# Reading the interface between a minibinder and a Crp/Fnr family regulator

The surface covered by the binder was mostly helical, with exposed hydrophobic side chains bordered by polar and charged ones. It belonged to a Crp/Fnr family transcriptional regulator from Gammaproteobacteria. All structures and binding changes here were computed, and none was checked by experiment.

Target sequence: MEMLNLNKGRKQSAELVKLFEQLDAPSRRSLLDYAQWLAERGGRRTDEAEPDAPTRPLDIPRPESESVIKAIKRLSATYPMIDRGKLFNQTSTLMTQHVMQGREAADIIDELEALFRAEFEKLEGAE

Starting binder, 65 residues: DREIFRLYRRGLRALRARFAEARREGDEARVRRVWDILLDITEYFIDYLERHGLLGEEARRARRQ

Structure prediction before any mutation:
């Protein structure tokens, strides 16, 4: 059964190989270790929302403490009607501010919440 | 080390290119996969930086020097 999923993974594998080819040897090793770690632990799809996405946001409470990444996953689940692809650049920019500029996770999460809410409001106003 | 920051920047640039390509082709499954890869790689990188006390170090260094 698991061998039948190889076709879906081939495009992802090709993209990963292109990244891999741009790295030096120690960096390649780190990326492979991370990929293997994910294969062991993160086997669930996180955006398995119903095909008929709800029209209003879900009521998912914000945890006391969470990572920036967990917050993005929570907001994606909160707003399944939003085309997350539209937010890719803005979301990656906020991640970079946390990672490279050291902005605190809580501040980044506040901005992520505003970003997702604003996108939902645009969608609501258009319909 | 400085190499890990360089790795992340290169990876992010490549993922943005793959994302744009997938969007242009209308390949929604690949758009979702690239999104998931970005999140997973960034989570690992943040965890690495926190363990080694490097979170925010690049910004401080650039400002100090």
């Amino acid at each position: 059964m698991e061998m039948l999923n190889l076709n879906k993974g081939r495009k992802q594998s090709a993209e990963l190989v292109k990244l891999f080819e741009q790295l030096d040897a120690p960096s390649r090793r780190s990326l492979l270790d991370y990929a293997q770690w994910l294969a062991e632990r993160g086997g669930r799809r996180t955006d398995e929302a119903e095909p008929d996405a709800p029209t209003r946001p879900l009521d998912i409470p914000r945890p006391e403490s969470e990572s920036v990444i967990k917050a993005i996953k929570r907001l994606s689940a909160t707003y399944p009607m939003i085309d997350r692809g539209k937010l890719f650049n803005q979301t990656s920019t906020l991640m970079t501010q946390h990672v490279m500029q050291g902005r605190e996770a809580a501040d980044i999460i506040d901005e992520l919440e505003a970003l997702f809410r604003a996108e939902f409001e645009k969608l609501e106003g258009a319909e | 080390d400085r190499e890990i920051f360089r790795l992340y920047r290169r990876g992010l640039r490549a993922l943005r290119a793959r994302f744009a390509e997938a969007r242009r082709e209308g390949d929604e499954a690949r758009v979702r996969r690239v999104w998931d890869i970005l999140l997973d790689i960034t989570e690992y990188f943040i965890d690495y930086l926190e363990r080694h006390g490097l979170l925010g170090e690049e910004a401080r260094r650039a400002r100090r020097q």

The binder's first helix ran from target M100 to target F88 and D83. Its second helix shared target F88 and also covered target I69, M95 and V99, while its third reached target Q101. Each mutant was built on the running best, initially the starting design, and compared with it. Residues belong to the binder unless marked as the target's.

## The second helix and the target surface around it

The first mutant combined E3->S, L7->V, R9->M and T42->I. In the first helix, E3 and L7 had no lasting contacts and R9 rested on target M100; in the second, T42 lay against target I69 and M95. In the calculations, the set appeared to compromise binding severely, and it was dropped. No reliable bound arrangement emerged. The larger isoleucine may have crowded position 42, but it was not tested alone.

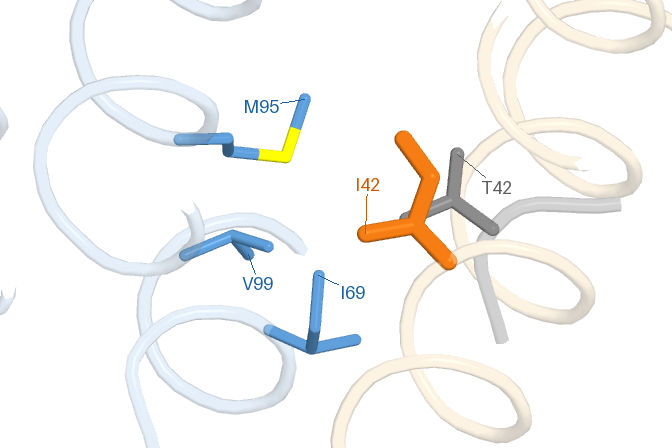
T42->I beside target I69, M95 and V99, with the old side chain in gray, the new one in orange and target residues in blue. Throughout, dashed lines are the polar contacts of just the one model drawn; only those that persist from model to model count as bonds in the text.

I37->L altered a second-helix residue with no persistent partner on the target. Carrying it, the binder was about unchanged in predicted binding, and I37 stayed. The binder shifted, leucine grazed target Y34, and R32 came near the like charge of target R84. Exchanging isomers at this margin apparently mattered little.

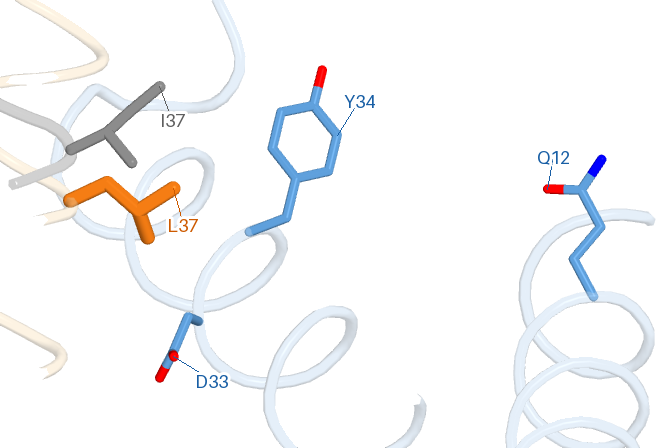
I37->L with target Q12, D33 and Y34.

## The patch around target G85 and F88

F19->N replaced a first-helix ring that lay over target G85 and F88. The change seemed to help predicted binding, and this mutant became the running best. Asparagine kept both contacts and hydrogen-bonded to the backbone of target G85. Nearby, L15, R16 and R23 gained contacts with target F88, N89 and K86, respectively. Glycine leaves its backbone accessible, which probably suited a compact amide better than a bulky ring.

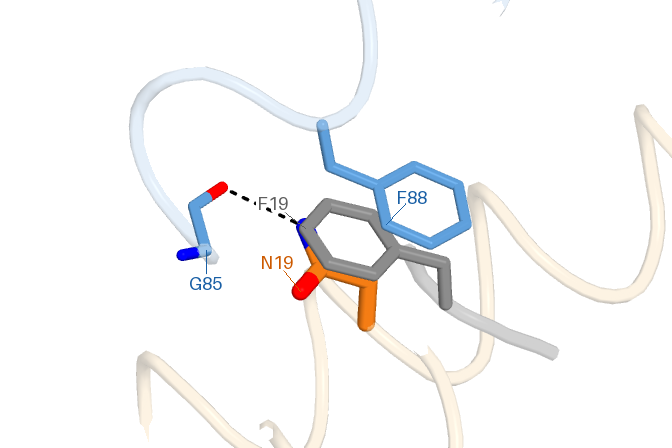
F19->N beside target G85 and F88.

W35->Y changed the second-helix tryptophan nestled among target I72, R84, F88, T91 and F116. What it did was reduce predicted binding, so tryptophan stayed. The binder moved, and tyrosine lost target T91 and F116 while keeping the rest. A single ring probably could not fill the space occupied by the broader indole.

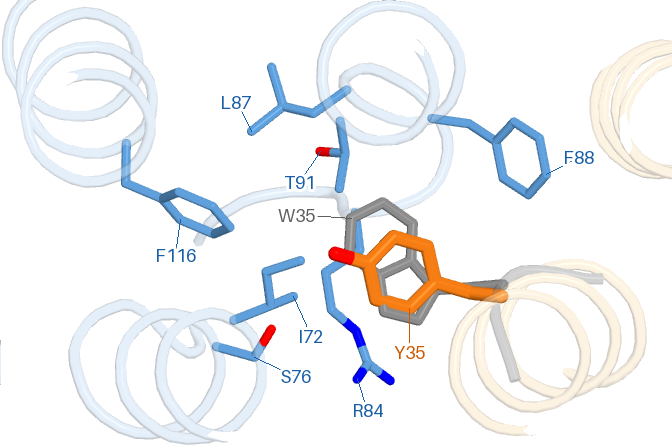
W35->Y among target I72, R84, F88, T91 and F116.

## The flanks and core of the paired helices

D47->R reversed a second-helix charge that made no regular contact with the target. When it came to this substitution, computed binding stayed about where it was, and D47 was retained. Arginine found no partner either, although L49 now met target V99. Charge here seemed unimportant.

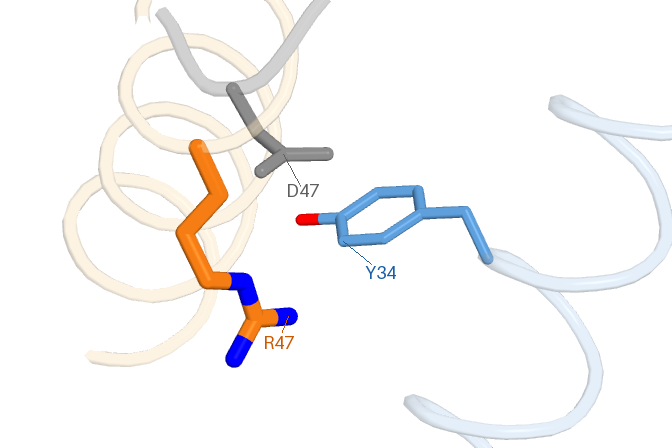
D47->R with target Y34.

The next mutant carried R18->A, N19->T, D40->V and I41->W. Of the old residues, only N19 engaged the target, at G85 and F88. Versus the running best, this variant was predicted to be the weaker binder and was set aside. In a shifted arrangement, V40 and W41 reached target Y34, and V40 also met target W37. However, T19 lacked the backbone hydrogen bond and Y8 left target M100. Those losses may have outweighed the added hydrophobic contact.

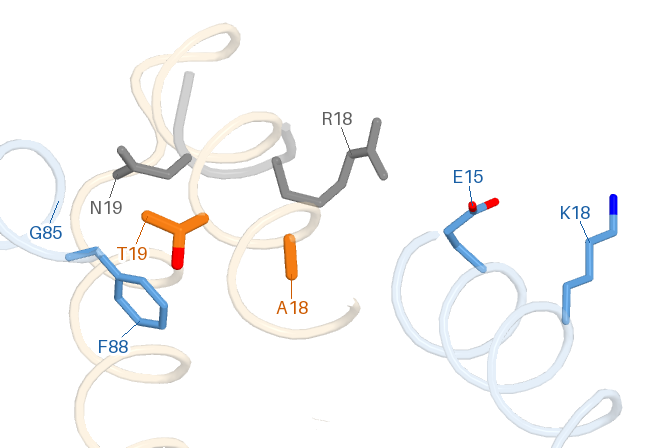
N19->T and R18->A with target E15, K18, G85 and F88.

F5->L, L15->A and R18->M all fell in the first helix, where F5 touched target M100, L15 touched target F88 and R18 was free. In the model, they appeared to compromise binding and were not kept. L5 and A15 retained the same partners, and M18 reached target Q12. The smaller side chains at 5 and 15 plausibly buried less surface, though their effects were not separated.

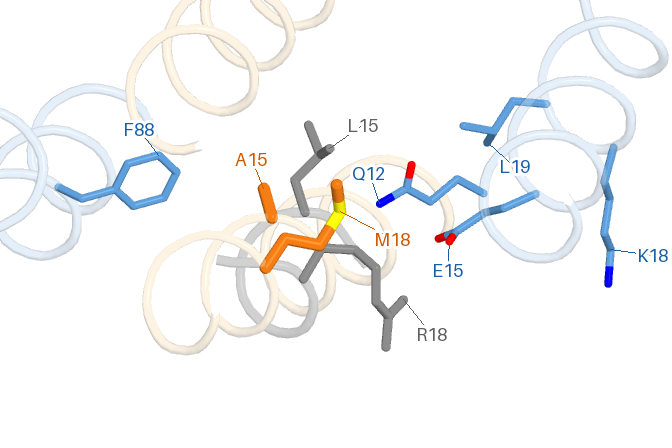
L15->A and R18->M with target Q12, L19 and F88.

W35->Y and T42->I returned alongside G56->S and E58->F. W35 occupied its site beside target F88, T42 met target I69 and M95, the loop residue G56 grazed target V99 and G102, and E58 had no stable contact. Carrying these, the binder was greatly impaired in predicted binding and was discarded. It could not be placed on the target with confidence. Tyrosine had already been unfavorable alone, and both mutants containing I42 lacked a reliable complex, which cast suspicion on it without proof.

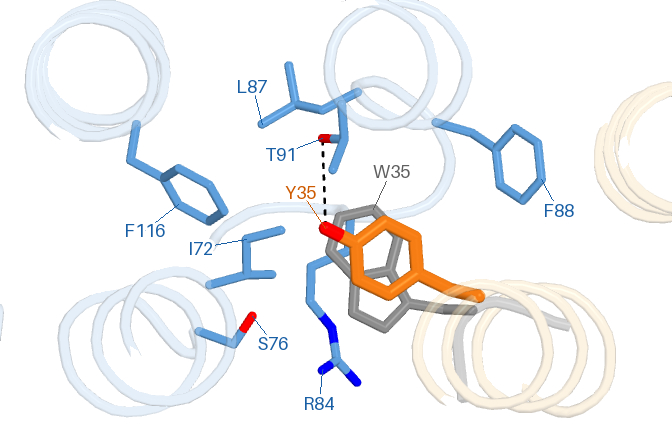
W35->Y with target I72, R84, F88, T91 and F116.

## The third helix near target Q101

A59->D put a carboxylate where alanine had touched target Q101. The change seemed to do almost nothing to modelled binding, and the running best stood. Aspartate held no steady contact, while the backbone of G56 gained a hydrogen bond to that of target V99. The loss and gain may have balanced.

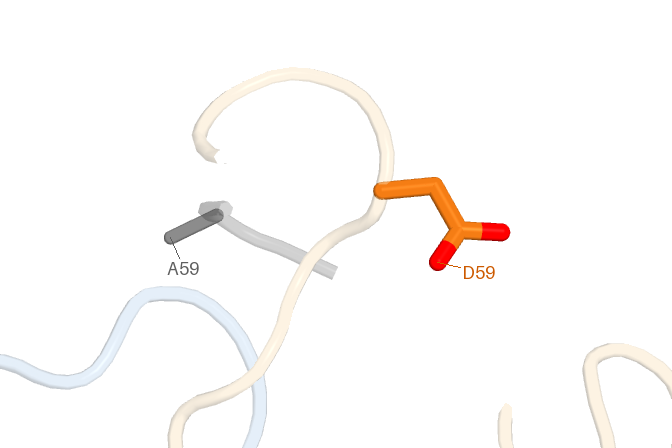
A59->D, with the old binder superimposed on the new pose.

## The center, from target F88 to T96

L15->N, R16->Q and R18->E came together. L15 leaned on target F88, and R18 had no partner. R16 lay along target F88 and N89 and hydrogen-bonded to target S92 and T93. What the trio did was sharply reduce predicted binding, and it was rejected. The binder shifted, Q16 made neither hydrogen bond, and L38 lost target S92. Glutamine was probably too short to replace arginine, and polar N15 may have been a poor neighbor for the ring of target F88.

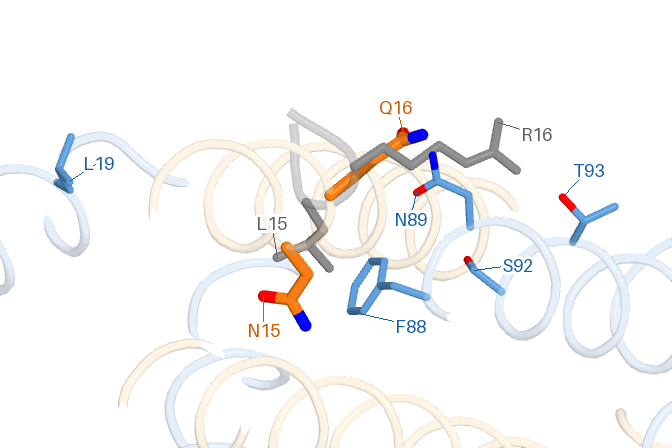
R16->Q and L15->N with target F88, N89, S92 and T93.

Another mutant joined R18->E to L12->M and L38->I. R18 was free, L12 skimmed target T96, and L38 sat against target F88, S92 and M95. For this combination, predicted binding stayed roughly level, so nothing was carried forward. M12 and I38 kept their predecessors' partners, and E18 brushed target Q12. Y8 gained target T96 and V99, while R16 lost target N89 and F45 lost target V99. The tolerance of E18 here pointed toward positions 15 and 16 as the source of the preceding loss.

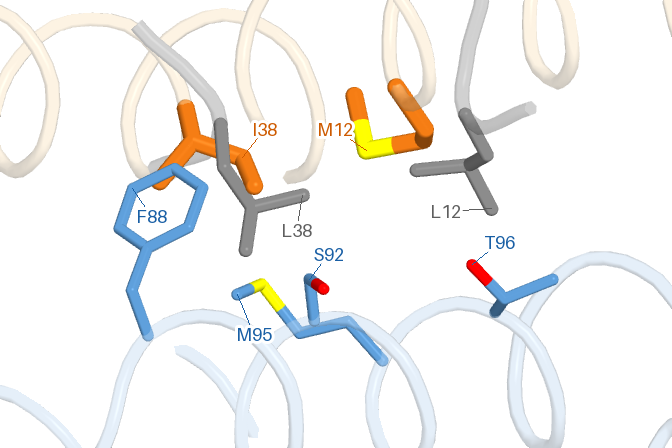
L38->I and L12->M with target F88, S92, M95 and T96.

F5->V, R33->D and W35->A followed. F5 touched target M100, R33 sat near the like charge of target R45, and W35 reached from target F88 to target I72 and F116. Versus the running best, this variant was predicted to be by far the weaker binder and was dropped. The binder moved; V5 still met target M100, but A35 scarcely reached target F88. Emptying the tryptophan site likely cost much more than the now unpartnered D33 saved in repulsion.

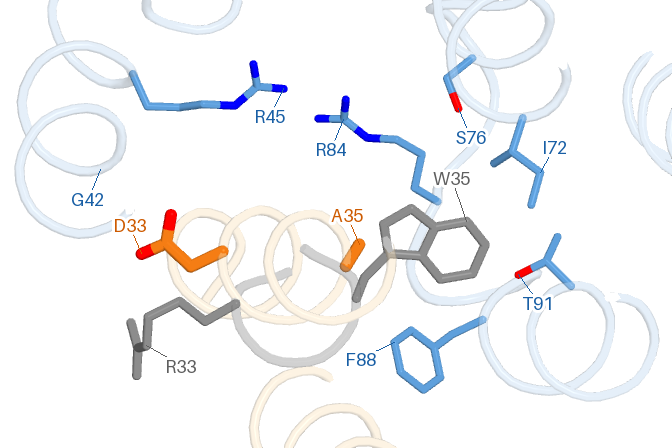
W35->A and R33->D with target R45, I72, R84, F88 and T91.

## Around the rim

Y44->E replaced a second-helix tyrosine that rested on target S30 and hydrogen-bonded to it. By calculation, the substitution appeared to be neutral, and it was not adopted. The binder shifted, and glutamate made no lasting contact. This peripheral hydrogen bond was apparently dispensable.

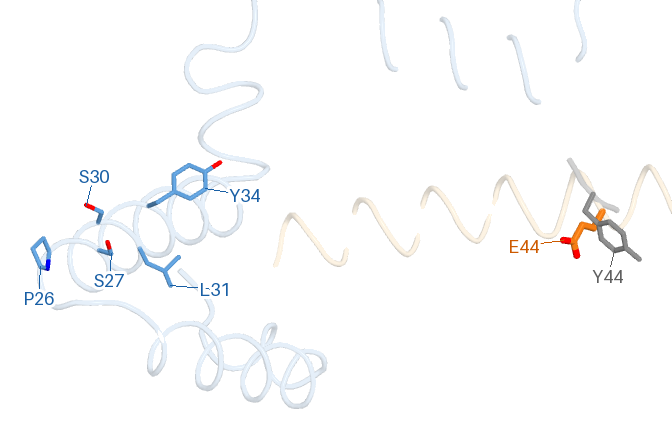
Y44->E with target S27, S30 and Y34.

N19->S, V34->M and G56->N altered the amide bonded to target G85, a valine against target F88, and the glycine skimming target V99 and G102. Carrying them, the binder was impaired in computed binding, and the running best stood. In the shifted complex, S19 and M34 touched target F88, but S19 had lost target G85 and N56 was unengaged. Like threonine, serine missed the backbone hydrogen bond, a plausible cause although neither was tried alone.

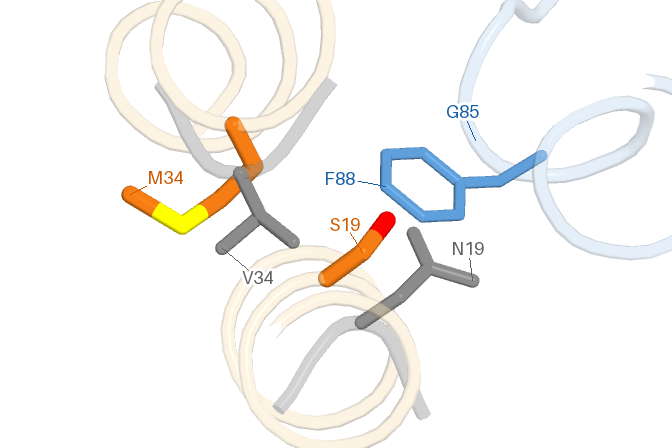
N19->S and V34->M beside target G85 and F88.

L7->D, G11->R and E58->M changed residues in the first and third helices that lacked steady contacts. They seemed to do little to predicted binding and were left behind. The binder shifted and M58 reached target M100, while D7 and R11 stayed unpartnered, probably leaving their charges comfortably in water.

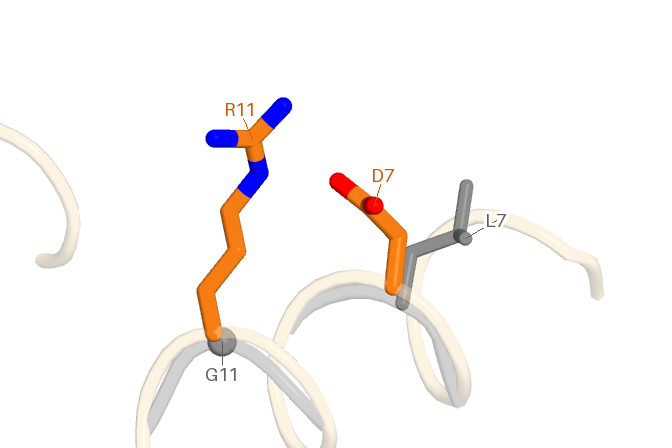
L7->D and G11->R, with the old binder overlaid on the new pose.

## The stretch from target S65 to K73

L12->I, L39->V and A62->L changed one residue in each helix. L12 grazed target T96, L39 lay against target I72, K73 and M95, and A62 had no partner. What they did was boost predicted binding, giving a new running best. V39 now met target I69 instead, I12 lightly touched target S92 and T96, and L62 remained free. Y8 gained target V99. The shorter valine may have let the helices settle better, but the contacts did not clearly explain the gain.

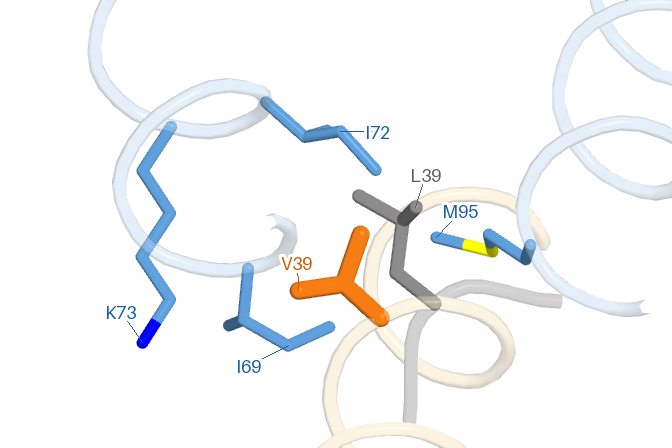
L39->V with target I69, I72, K73 and M95.

Next came L7->S, E28->R, E43->D and A59->D. In the running best, L7 touched target L23, E28 was free, and A59 met target Q101. E43 lay on target I69 and formed a salt bridge with target K73. With these substitutions, predicted binding got better, and all were kept. D43 retained target I69 without the bridge, D59 brushed target H98 and A105, and S7 and R28 were unengaged. The binder had moved, bringing L62 against target S65, E66 and S67. That contact may have supplied the gain, though no single substitution could be credited.

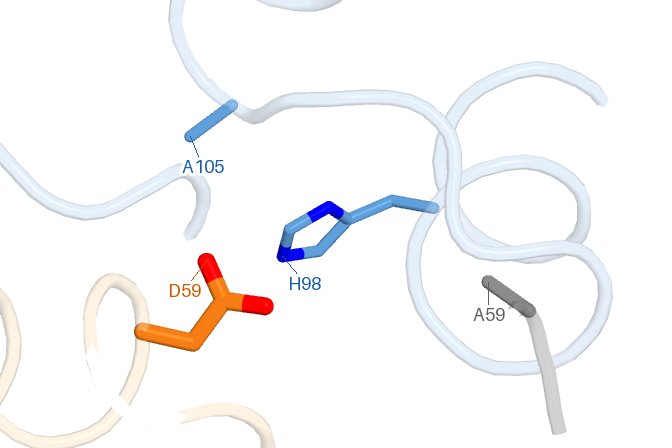
A59->D near target H98 and A105, with the old binder superimposed on the new pose.

S7->N, L49->T and L62->I changed a free serine, a leucine grazing target V99, and the leucine lying along target S65 to S67. Versus the running best, this variant was expected to be the weaker binder and was not kept. The binder shifted, and none of the new side chains held the target, although Y8 gained target T96 and I46 gained target H98. Isoleucine branches closer to the backbone and perhaps could not lie as leucine had.

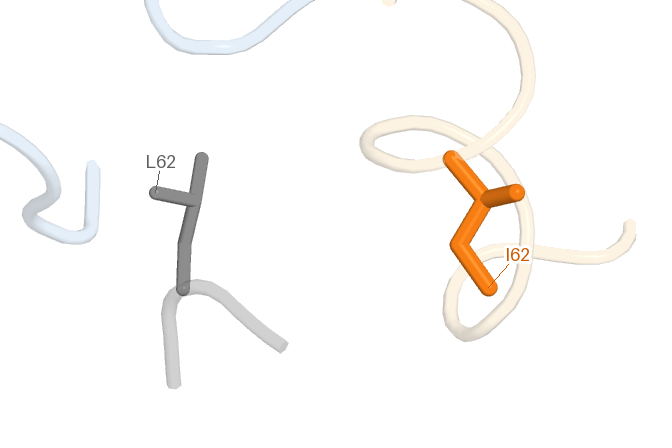
L62->I, with the old binder overlaid on the new pose.

## The first helix at target M100

R9->H replaced the arginine resting on target M100. In the prediction, it appeared to be neutral, and R9 stayed. Histidine touched the same methionine, suggesting that this position supplied contact surface more than charge.

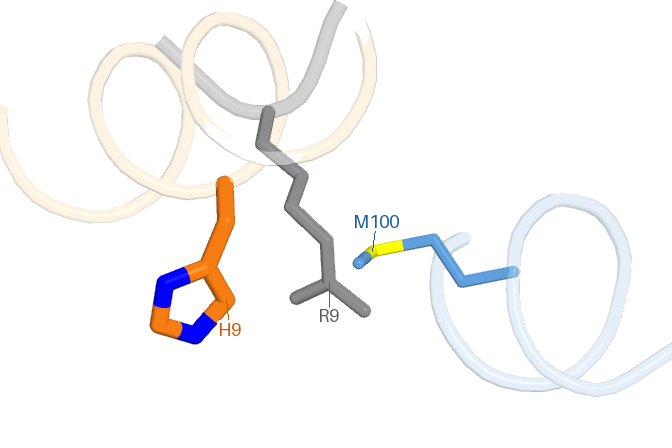
R9->H beside target M100.

## The interface as a whole

The best design overall carried F19->N, then L12->I, L39->V and A62->L, and then L7->S, E28->R, E43->D and A59->D. It was predicted to bind far better than the start, with a confidently modelled interface.

Final binder sequence: DREIFRSYRRGIRALRARNAEARREGDRARVRRVWDILVDITDYFIDYLERHGLLGEEDRRLRRQ

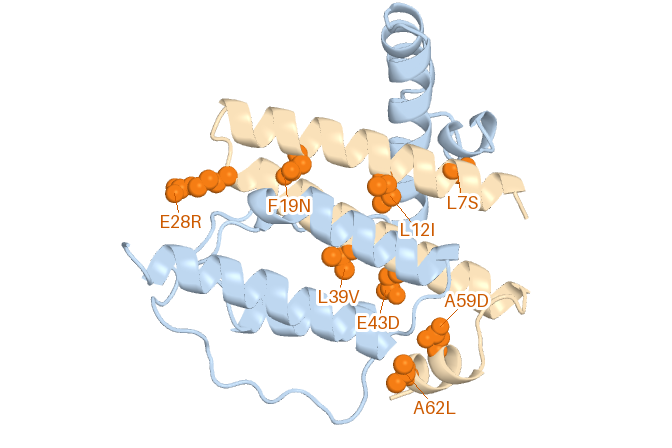
The final complex, with the target in pale blue, the binder in pale orange and side chains that differ from the start as orange spheres.

The predictions favored a binder built around target F88. The clearest evidence, from single substitutions, supported a broad tryptophan at 35 and an asparagine at 19 that bonded to the backbone of target G85. Combined substitutions suggested a long hydrogen-bonding arginine at 16 for target S92 and T93, and sizeable hydrophobic residues at 15 and 5 for target F88 and M100. The favored combinations also placed compact V39 against target I69 and L62 along target S65 to S67. Position 38 accepted leucine or isoleucine, and positions 9, 37, 44, 47 and 59 tolerated the single substitutions tried.

The predictions argued against shrinking W35 and, less directly, against shortening R16, putting serine or threonine at 19, or putting isoleucine at 42 or 62. They favored preserving the fit and hydrogen bonds around target F88 over trading them for extra hydrophobic contact at the rim.